Biochemist: How does our starting antibody Fv sit on this four-helix bundle copper-binding protein from Algoriphagus?

Target: MNTVNKITSSLIESCELCIDACVRCIDSCKGKPGMADCIKYCERCVDSCKDCIAANESSSLDRAVAMQHCVDACYNCAKECEKHEHDACIKCAEACRACIAECEMMLA

Starting design: VH: EVQLVESGGGLVQPGGSLRLSCAASGFTVSDYSMHWVRQAPGKGLEWVASISLRLGYTYYADSVKGRFTISADTSKNTAYLQMNSLRAEDTAVYYCARDNLGEKYSALDYWGQGTLVTVSS VL: DIQMTQSPSSLSASVGDRVTITCRASQSIRKFLAWYQQKPGKAPKLLIYSASSLQSGVPSRFSGSRSGTDFTLTISSLQPEDFATYYCQQDLRKLQTFGQGTKVEIK

Modelled complex:
């Protein structure tokens, strides 16, 4: 596996882990007062991470655009989740920031 | 407790129009992505259209793009499929289905009973 | 876009048999695959989501697995009520695609 394939695999796996953390966060936050924005941003993050995975798993012409959109969604999600002390929110924010780092490394 | 009830199917001539409704109960349509999936007689499932009010998208299969419009009315908790310029190949049972983008990774966890659309001269 | 190819198109099996249905994606979809059961005259019913997660209320004789772009639905001991058509569906891309279906006949 060459260096580019390793970096792409790391990005895809990070996006998948971010999706998992966001889904757990959504499930944990449902029905709790004051958590509507957290749920909304986590859902947007899941959607953007799926697009990022799909673009990088195929020969998509818009790979860079998908990665930038994913950075933006993960950043907004992390900022919202960091407002809360709930364990699922903490883990979600950590996963989002790890995903940002992977995407930014690819975009550099 | 979750229920989806489709209505508005029937017989229509080619070039005609129909509006299908999907009345939801037991959940709020704005909290989910809603889909239309059709099945021609004796054939498999074909996805038609999706809407997510929360995520701000509508999306269509190429076979219906430009002719069909998916929408939702939160005050009536109902999703719709406006079908224009109907063709014989649009003949199918039309199902509405719900997904929860976060909970089941967009799997379609509840389906309606379907409504038959027949496009025939 | 992403094509889902099911095999076999149909099969006949006896009550108690182990049945395996496969679905291949035309490109990687990671774990974003669902399985549905549809009985004649009825709407589809979700069985499996995320390749291997069992939907609530689905009997434990149903299981799903993934190997690369190949996905498998297994019925460990076929029951008379399992006569149905089974569909896979990718849910990675917003353009949803289903496999063509596998009809399981009890013989």
């Amino acid at each position: 596996m060459n260096t580019v394939n390793k970096i792409t695999s790391s990005l895809i796996e990070s996006c998948e882990l971010c999706i998992d953390a966001c889904v757990r966060c959504i499930d944990s936050c449902k029905g709790k007062p004051g958590m509507a924005d957290c749920i909304k941003y986590c859902e947007r993050c899941v959607d953007s991470c799926k697009d990022c995975i799909a673009a990088n798993e195929s020969s998509s012409l818009d790979r860079a655009v998908a990665m930038q959109h994913c950075v933006d969604a993960c950043y907004n999600c992390a900022k919202e989740c960091e407002k809360h002390e709930h364990d699922a929110c903490i883990k979600c924010a950590e996963a989002c920031r790890a995903c940002i780092a992977e995407c930014e490394m690819m975009l550099a | 407790e979750v229920q989806l009830v489709e209505s508005g199917g029937g017989l229509v001539q080619p070039g005609g129009s129909l509006r299908l409704s999907c009345a939801a109960s037991g959940f709020t349509v704005s909290d989910y992505s809603m889909h239309w999936v059709r099945q021609a007689p004796g054939k498999g499932l074909e996805w038609v259209a999706s809407i997510s009010l929360r995520l701000g998208y509508t999306y269509y299969a190429d076979s219906v793009k430009g002719r069909f419009t998916i929408s939702a009315d939160t005050s009536k908790n109902t999703a719709y499929l406006q079908m224009n310029s109907l063709r014989a190949e649009d003949t199918a049972v039309y199902y509405c289905a719900r997904d929860n983008l976060g909970e089941k990774y967009s799997a379609l966890d509840y389906w309606g009973q379907g409504t038959l659309v027949t496009v025939s001269s | 876009d992403i094509q889902m190819t099911q095999s076999p198109s149909s099969l006949s099996a006896s009550v108690g048999d182990r049945v395996t249905i496969t679905c291949r994606a035309s490109q990687s979809i990671r774990k974003f695959l669902a399985w549905y059961q549809q009985k004649p005259g009825k709407a589809p019913k979700l069985l499996i989501y995320s390749a291997s997660s069992l939907q609530s209320g689905v009997p434990s004789r149903f299981s799903g697995s993934r190997s690369g772009t190949d996905f498998t639905l297994t019925i460990s001991s076929l029951q008379p009520e399992d006569f149905a058509t089974y569909y896979c569906q990718q849910d990675l891309r917003k353009l949803q695609t289903f496999g063509q279906g596998t009809k399981v006949e009890i013989k």

Structural biologist: Its loops lie across an acid-rich helical face, with VH and VL meeting around target K50. Every structure and binding effect here is computed, not measured. Numbering is sequential along each chain, and binder residues carry VH or VL.

Biochemist: VL L92 rests against target K50, I53 and A54, while VL R93 touches A54 and hydrogen-bonds to S58. What do VL L92Y and R93N do?

Structural biologist: Predicted binding is far weaker, with no reliable pose. Tyrosine may be too bulky there, though neither mutation is isolated.

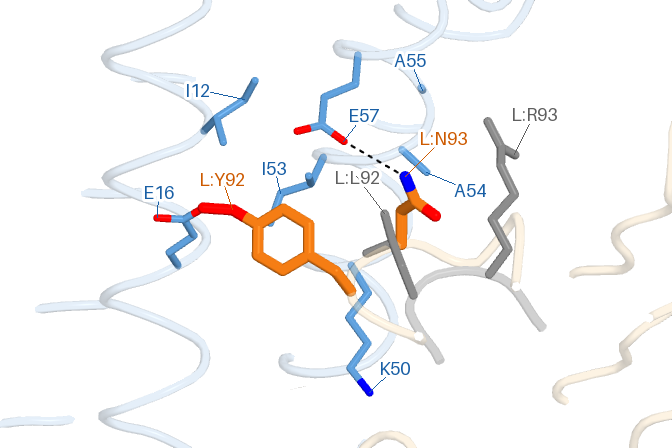
VL L92Y and R93N near target K50, I53 and A54, with old side chains gray, new ones orange and target residues blue. These views use one predicted model apiece and draw its polar contacts as dashes; the text follows the consensus of the predictions, so the two can differ.

Biochemist: And VH R54K with L55W? The arginine touches target K40 and salt-bridges E43; the leucine meets E43, R44 and D47.

Structural biologist: The pair is predicted to be very damaging. No convincing pose emerges, perhaps because tryptophan crowds the helix.

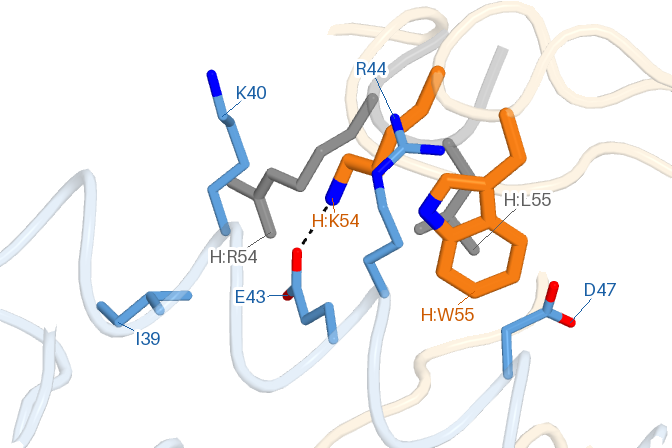
VH R54K and L55W beside target K40, E43, R44 and D47.

Biochemist: VH N100 grazes target K30 and E43, and VH G102 grazes V23 and I26. What about VH N100Y with G102R?

Structural biologist: That is predicted to impair binding. Arginine pairs with target D27, but tyrosine finds no steady partner, and VH Y105 loses its backbone hydrogen bond to K50. The added bulk may shift the loop.

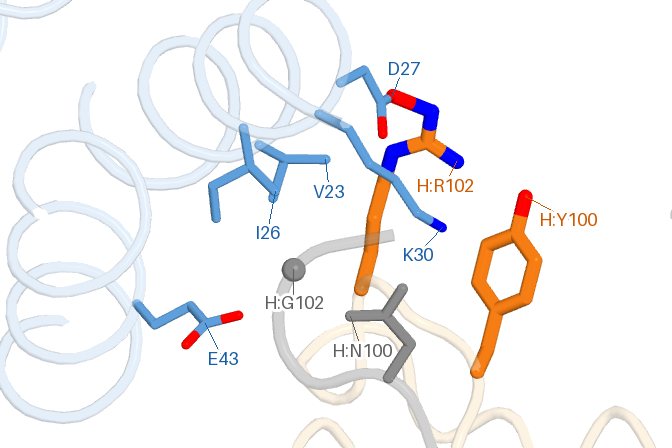
VH N100Y and G102R near target D27, K30 and E43.

Biochemist: VH Y105W with VL D91I? Both original residues make backbone hydrogen bonds to target K50, and the tyrosine also covers I19 and V23 and hydrogen-bonds to D20.

Structural biologist: They are predicted to be tolerated, without gain, so the start remains the current lead. Both backbone bonds survive, plausibly because they need no particular side chain, and tryptophan lies against target I19 and D20.

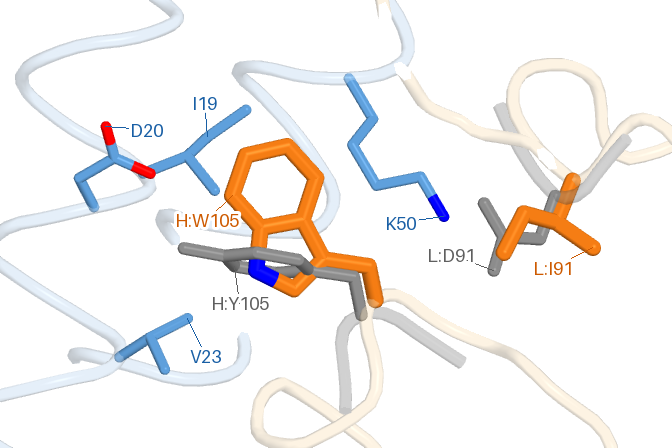
VH Y105W and VL D91I with target I19, D20 and K50.

Biochemist: VH L101 touches target E43 and D47. VL R30 lies along I12, E16 and I53, salt-bridging E16 and E57. Suppose both become glycine?

Structural biologist: That variant is far less likely to bind, by the model, and cannot be placed confidently. Removing both side chains probably costs too much packing and charge pairing.

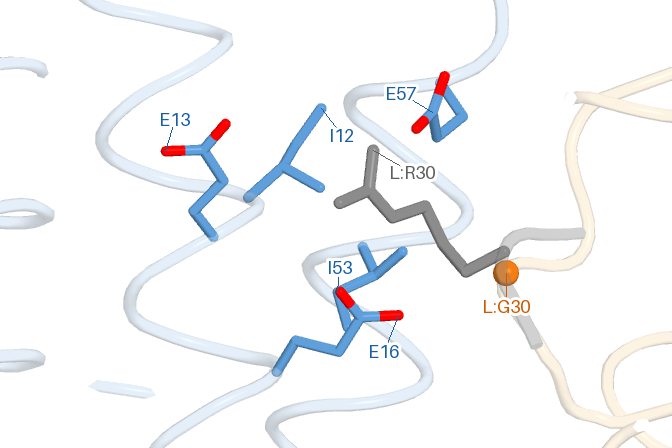
VL R30G near target I12, E16, I53 and E57.

Biochemist: What of VH Y105V with VL L92E, changing the residues over target I19 and V23, and I53 and A54?

Structural biologist: Predicted binding is much weaker, without a dependable pose. Valine may fall short of one hydrophobic patch while glutamate brings charge to the other.

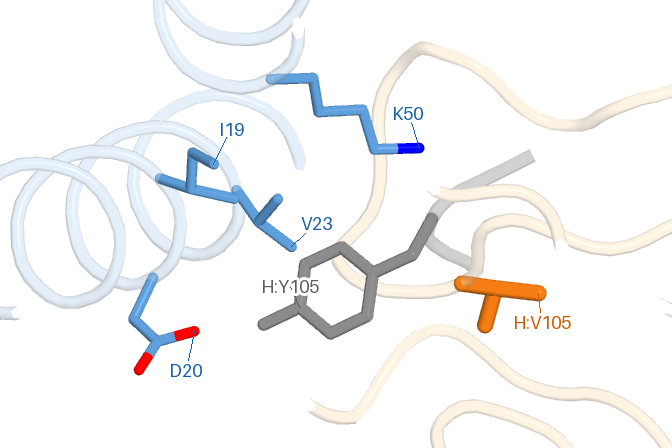
VH Y105V beside target I19, D20 and V23.

Biochemist: VL F32 presses on target I19 and K50. How does VL F32N fare with VL D91Y, at the backbone contact to K50?

Structural biologist: The combination is predicted to be very harmful. Its placement is uncertain, but losing the phenyl ring's packing is a plausible cause.

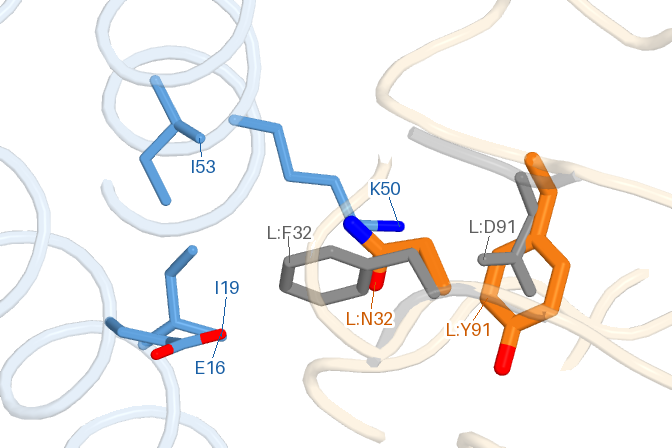
VL F32N and D91Y near target I19 and K50.

Biochemist: And VL F32E with D91Q, at those same contacts?

Structural biologist: Again predicted binding is far weaker, with no settled pose. Both variants put a polar group where the ring covered target I19, suggesting a shared problem without isolating it.

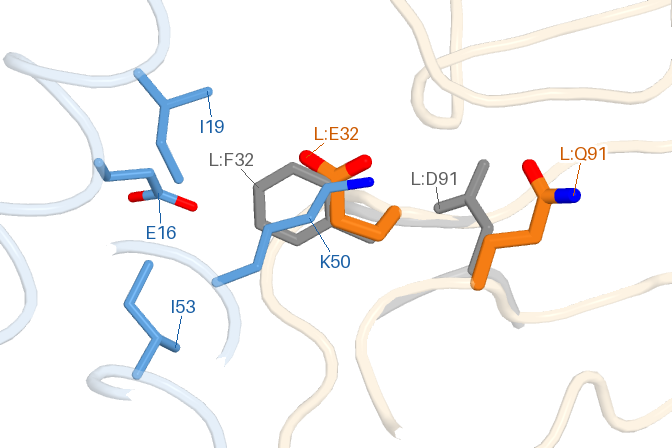
VL F32E and D91Q near target E16, I19 and K50.

Biochemist: VH E103 salt-bridges target K30 and sits close to D27. What does VH E103Y do?

Structural biologist: It is predicted to improve binding, and this becomes the current lead. Tyrosine packs against target D27 and hydrogen-bonds to it, while VL F32 gains contact with I53. Relieving repulsion between two acids probably outweighs the lost salt bridge.

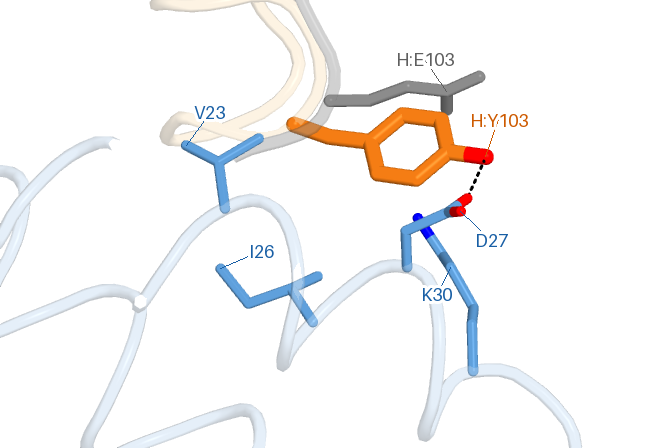
VH E103Y beside target D27 and K30.

Biochemist: From there, what about VH Y103F at that D27 contact, plus VH L55I, where leucine touches target R44 and D47?

Structural biologist: Together they are predicted to be harmful. Isoleucine keeps only target D47, and phenylalanine merely brushes V23, D27 and K30. Either the missing hydroxyl or the altered branching could be responsible.

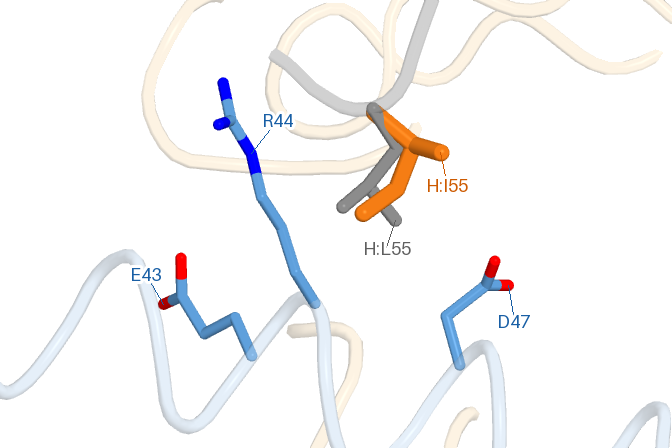
VH L55I near target R44 and D47.

Biochemist: VH L101 now touches target E43, and VL D91 keeps its backbone bond to K50. What about VH L101I with VL D91N?

Structural biologist: Predicted binding is stronger, so both join the current lead. Those contacts persist, while VH Y105 loses its backbone bond to target K50 and VL F32 leaves I53. The contacts don't explain the gain, though removing negative charge near an acidic face might help.

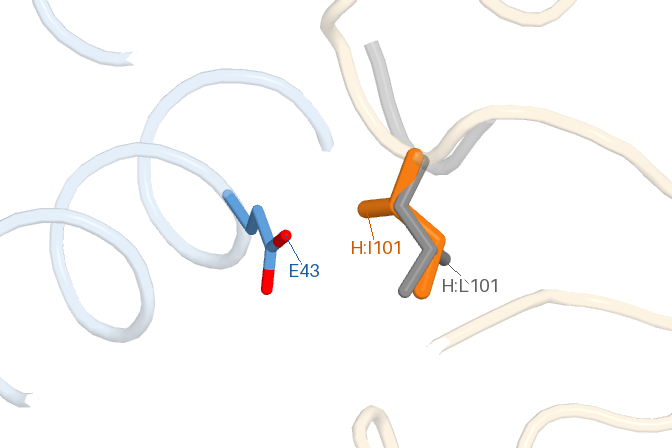
VH L101I beside target E43.

Biochemist: And VH Y103E with Y105G? The first tyrosine now rests on target D27 and K30, the second on I19 and V23, with its bond to D20.

Structural biologist: This variant is less likely to bind, by the model. Glutamate pairs with target K30 but again sits near D27, glycine only skims K50, and VL F32 loses I19. Repulsion and lost packing may both contribute.

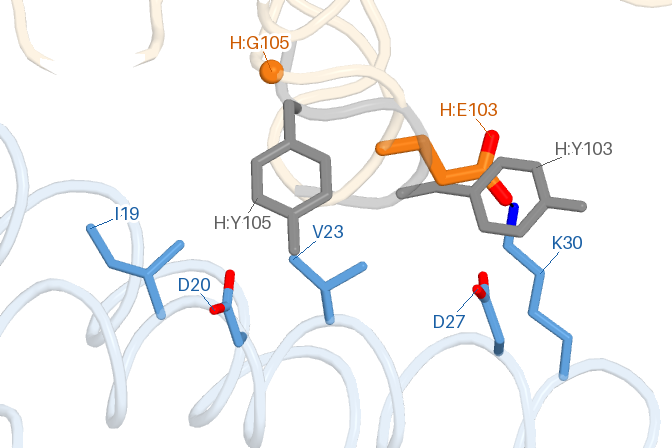
VH Y103E and Y105G with target I19, V23, D27 and K30.

Biochemist: VH G102 lightly touches target V23, I26 and V46. What happens with VH G102L alone?

Structural biologist: It is predicted to be damaging. Leucine reaches target I26 and VH K104 salt-bridges D20, but VH Y105 loses I19, D20 and V23. As with arginine earlier, a side chain here seems to rearrange the loop.

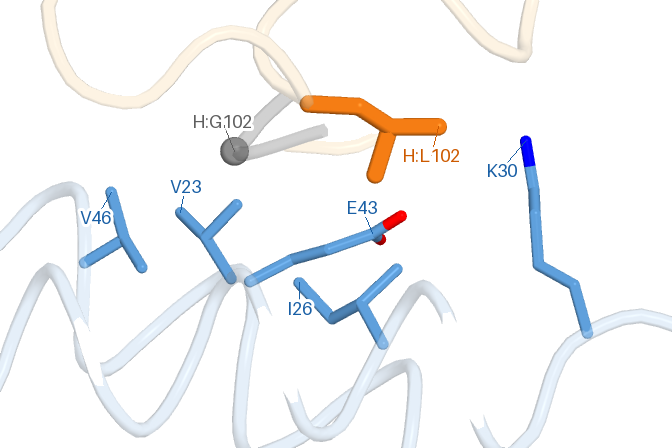
VH G102L near target V23, I26 and V46.

Biochemist: What about VH R54G, where arginine salt-bridges target E43?

Structural biologist: It is predicted to be harmless, but the current lead stays. Glycine just grazes target R44, and VL R93 loses its bond to S58. The salt bridge apparently adds little.

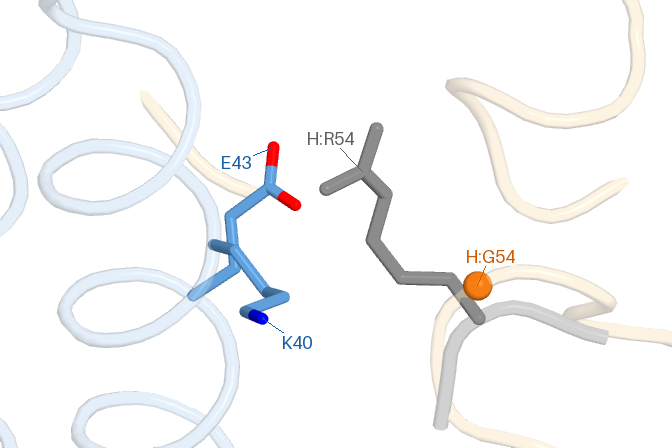
VH R54G near target K40 and E43.

Biochemist: VH S106 hydrogen-bonds to target K50, and VL R93 contacts A54 and S58. How about VH S106G with VL R93S?

Structural biologist: The pair is predicted to be advantageous and is kept. Glycine scarcely reaches target K50 and serine has no stable contact, but VH Y105 regains its backbone bond to K50. The VH loop may settle more comfortably, though neither mutation can be credited alone.

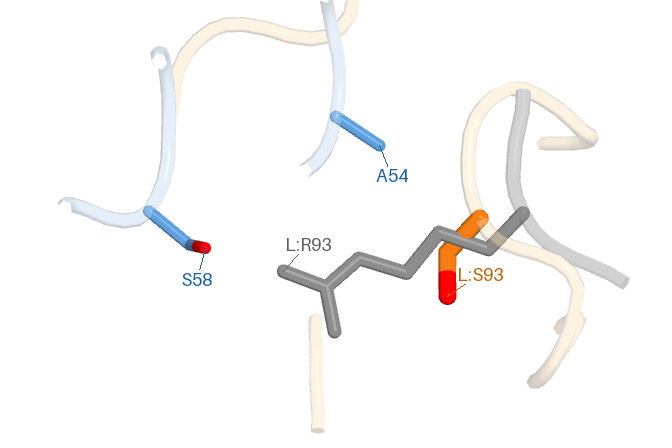
VL R93S near target A54 and S58.

Biochemist: Which design is best overall?

Structural biologist: The one carrying VH L101I, E103Y and S106G with VL D91N and R93S. Its predicted binding is far stronger than the start's, with a confidently modelled interface.

Final design: VH: EVQLVESGGGLVQPGGSLRLSCAASGFTVSDYSMHWVRQAPGKGLEWVASISLRLGYTYYADSVKGRFTISADTSKNTAYLQMNSLRAEDTAVYYCARDNIGYKYGALDYWGQGTLVTVSS VL: DIQMTQSPSSLSASVGDRVTITCRASQSIRKFLAWYQQKPGKAPKLLIYSASSLQSGVPSRFSGSRSGTDFTLTISSLQPEDFATYYCQQNLSKLQTFGQGTKVEIK

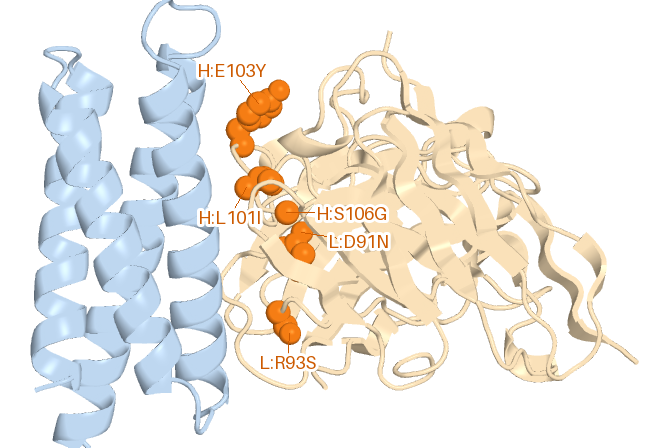
The final complex, target pale blue and binder pale orange, with side chains that differ from the start as orange spheres.

Biochemist: So what does this target want from a binder?

Structural biologist: The predictions favor a hydrophobic center: aromatics at VH 105 and VL 32 over target I19, and VL L92 against I53 and A54. Around it, basic VL R30, K31 and K94 meet target E16, D20, and D47 with D51, respectively, while aliphatic VH 55 and 101 cover R44, D47 and E43. Much of that rests on paired mutations or contacts alone.

They also favor tyrosine at VH 103 and glycine at VH 102, whereas VH 54 and VL 93 can be small. Avoid an acid beside target D27, bulk at VH 102, and swapping the central hydrophobic side chains for small or polar ones.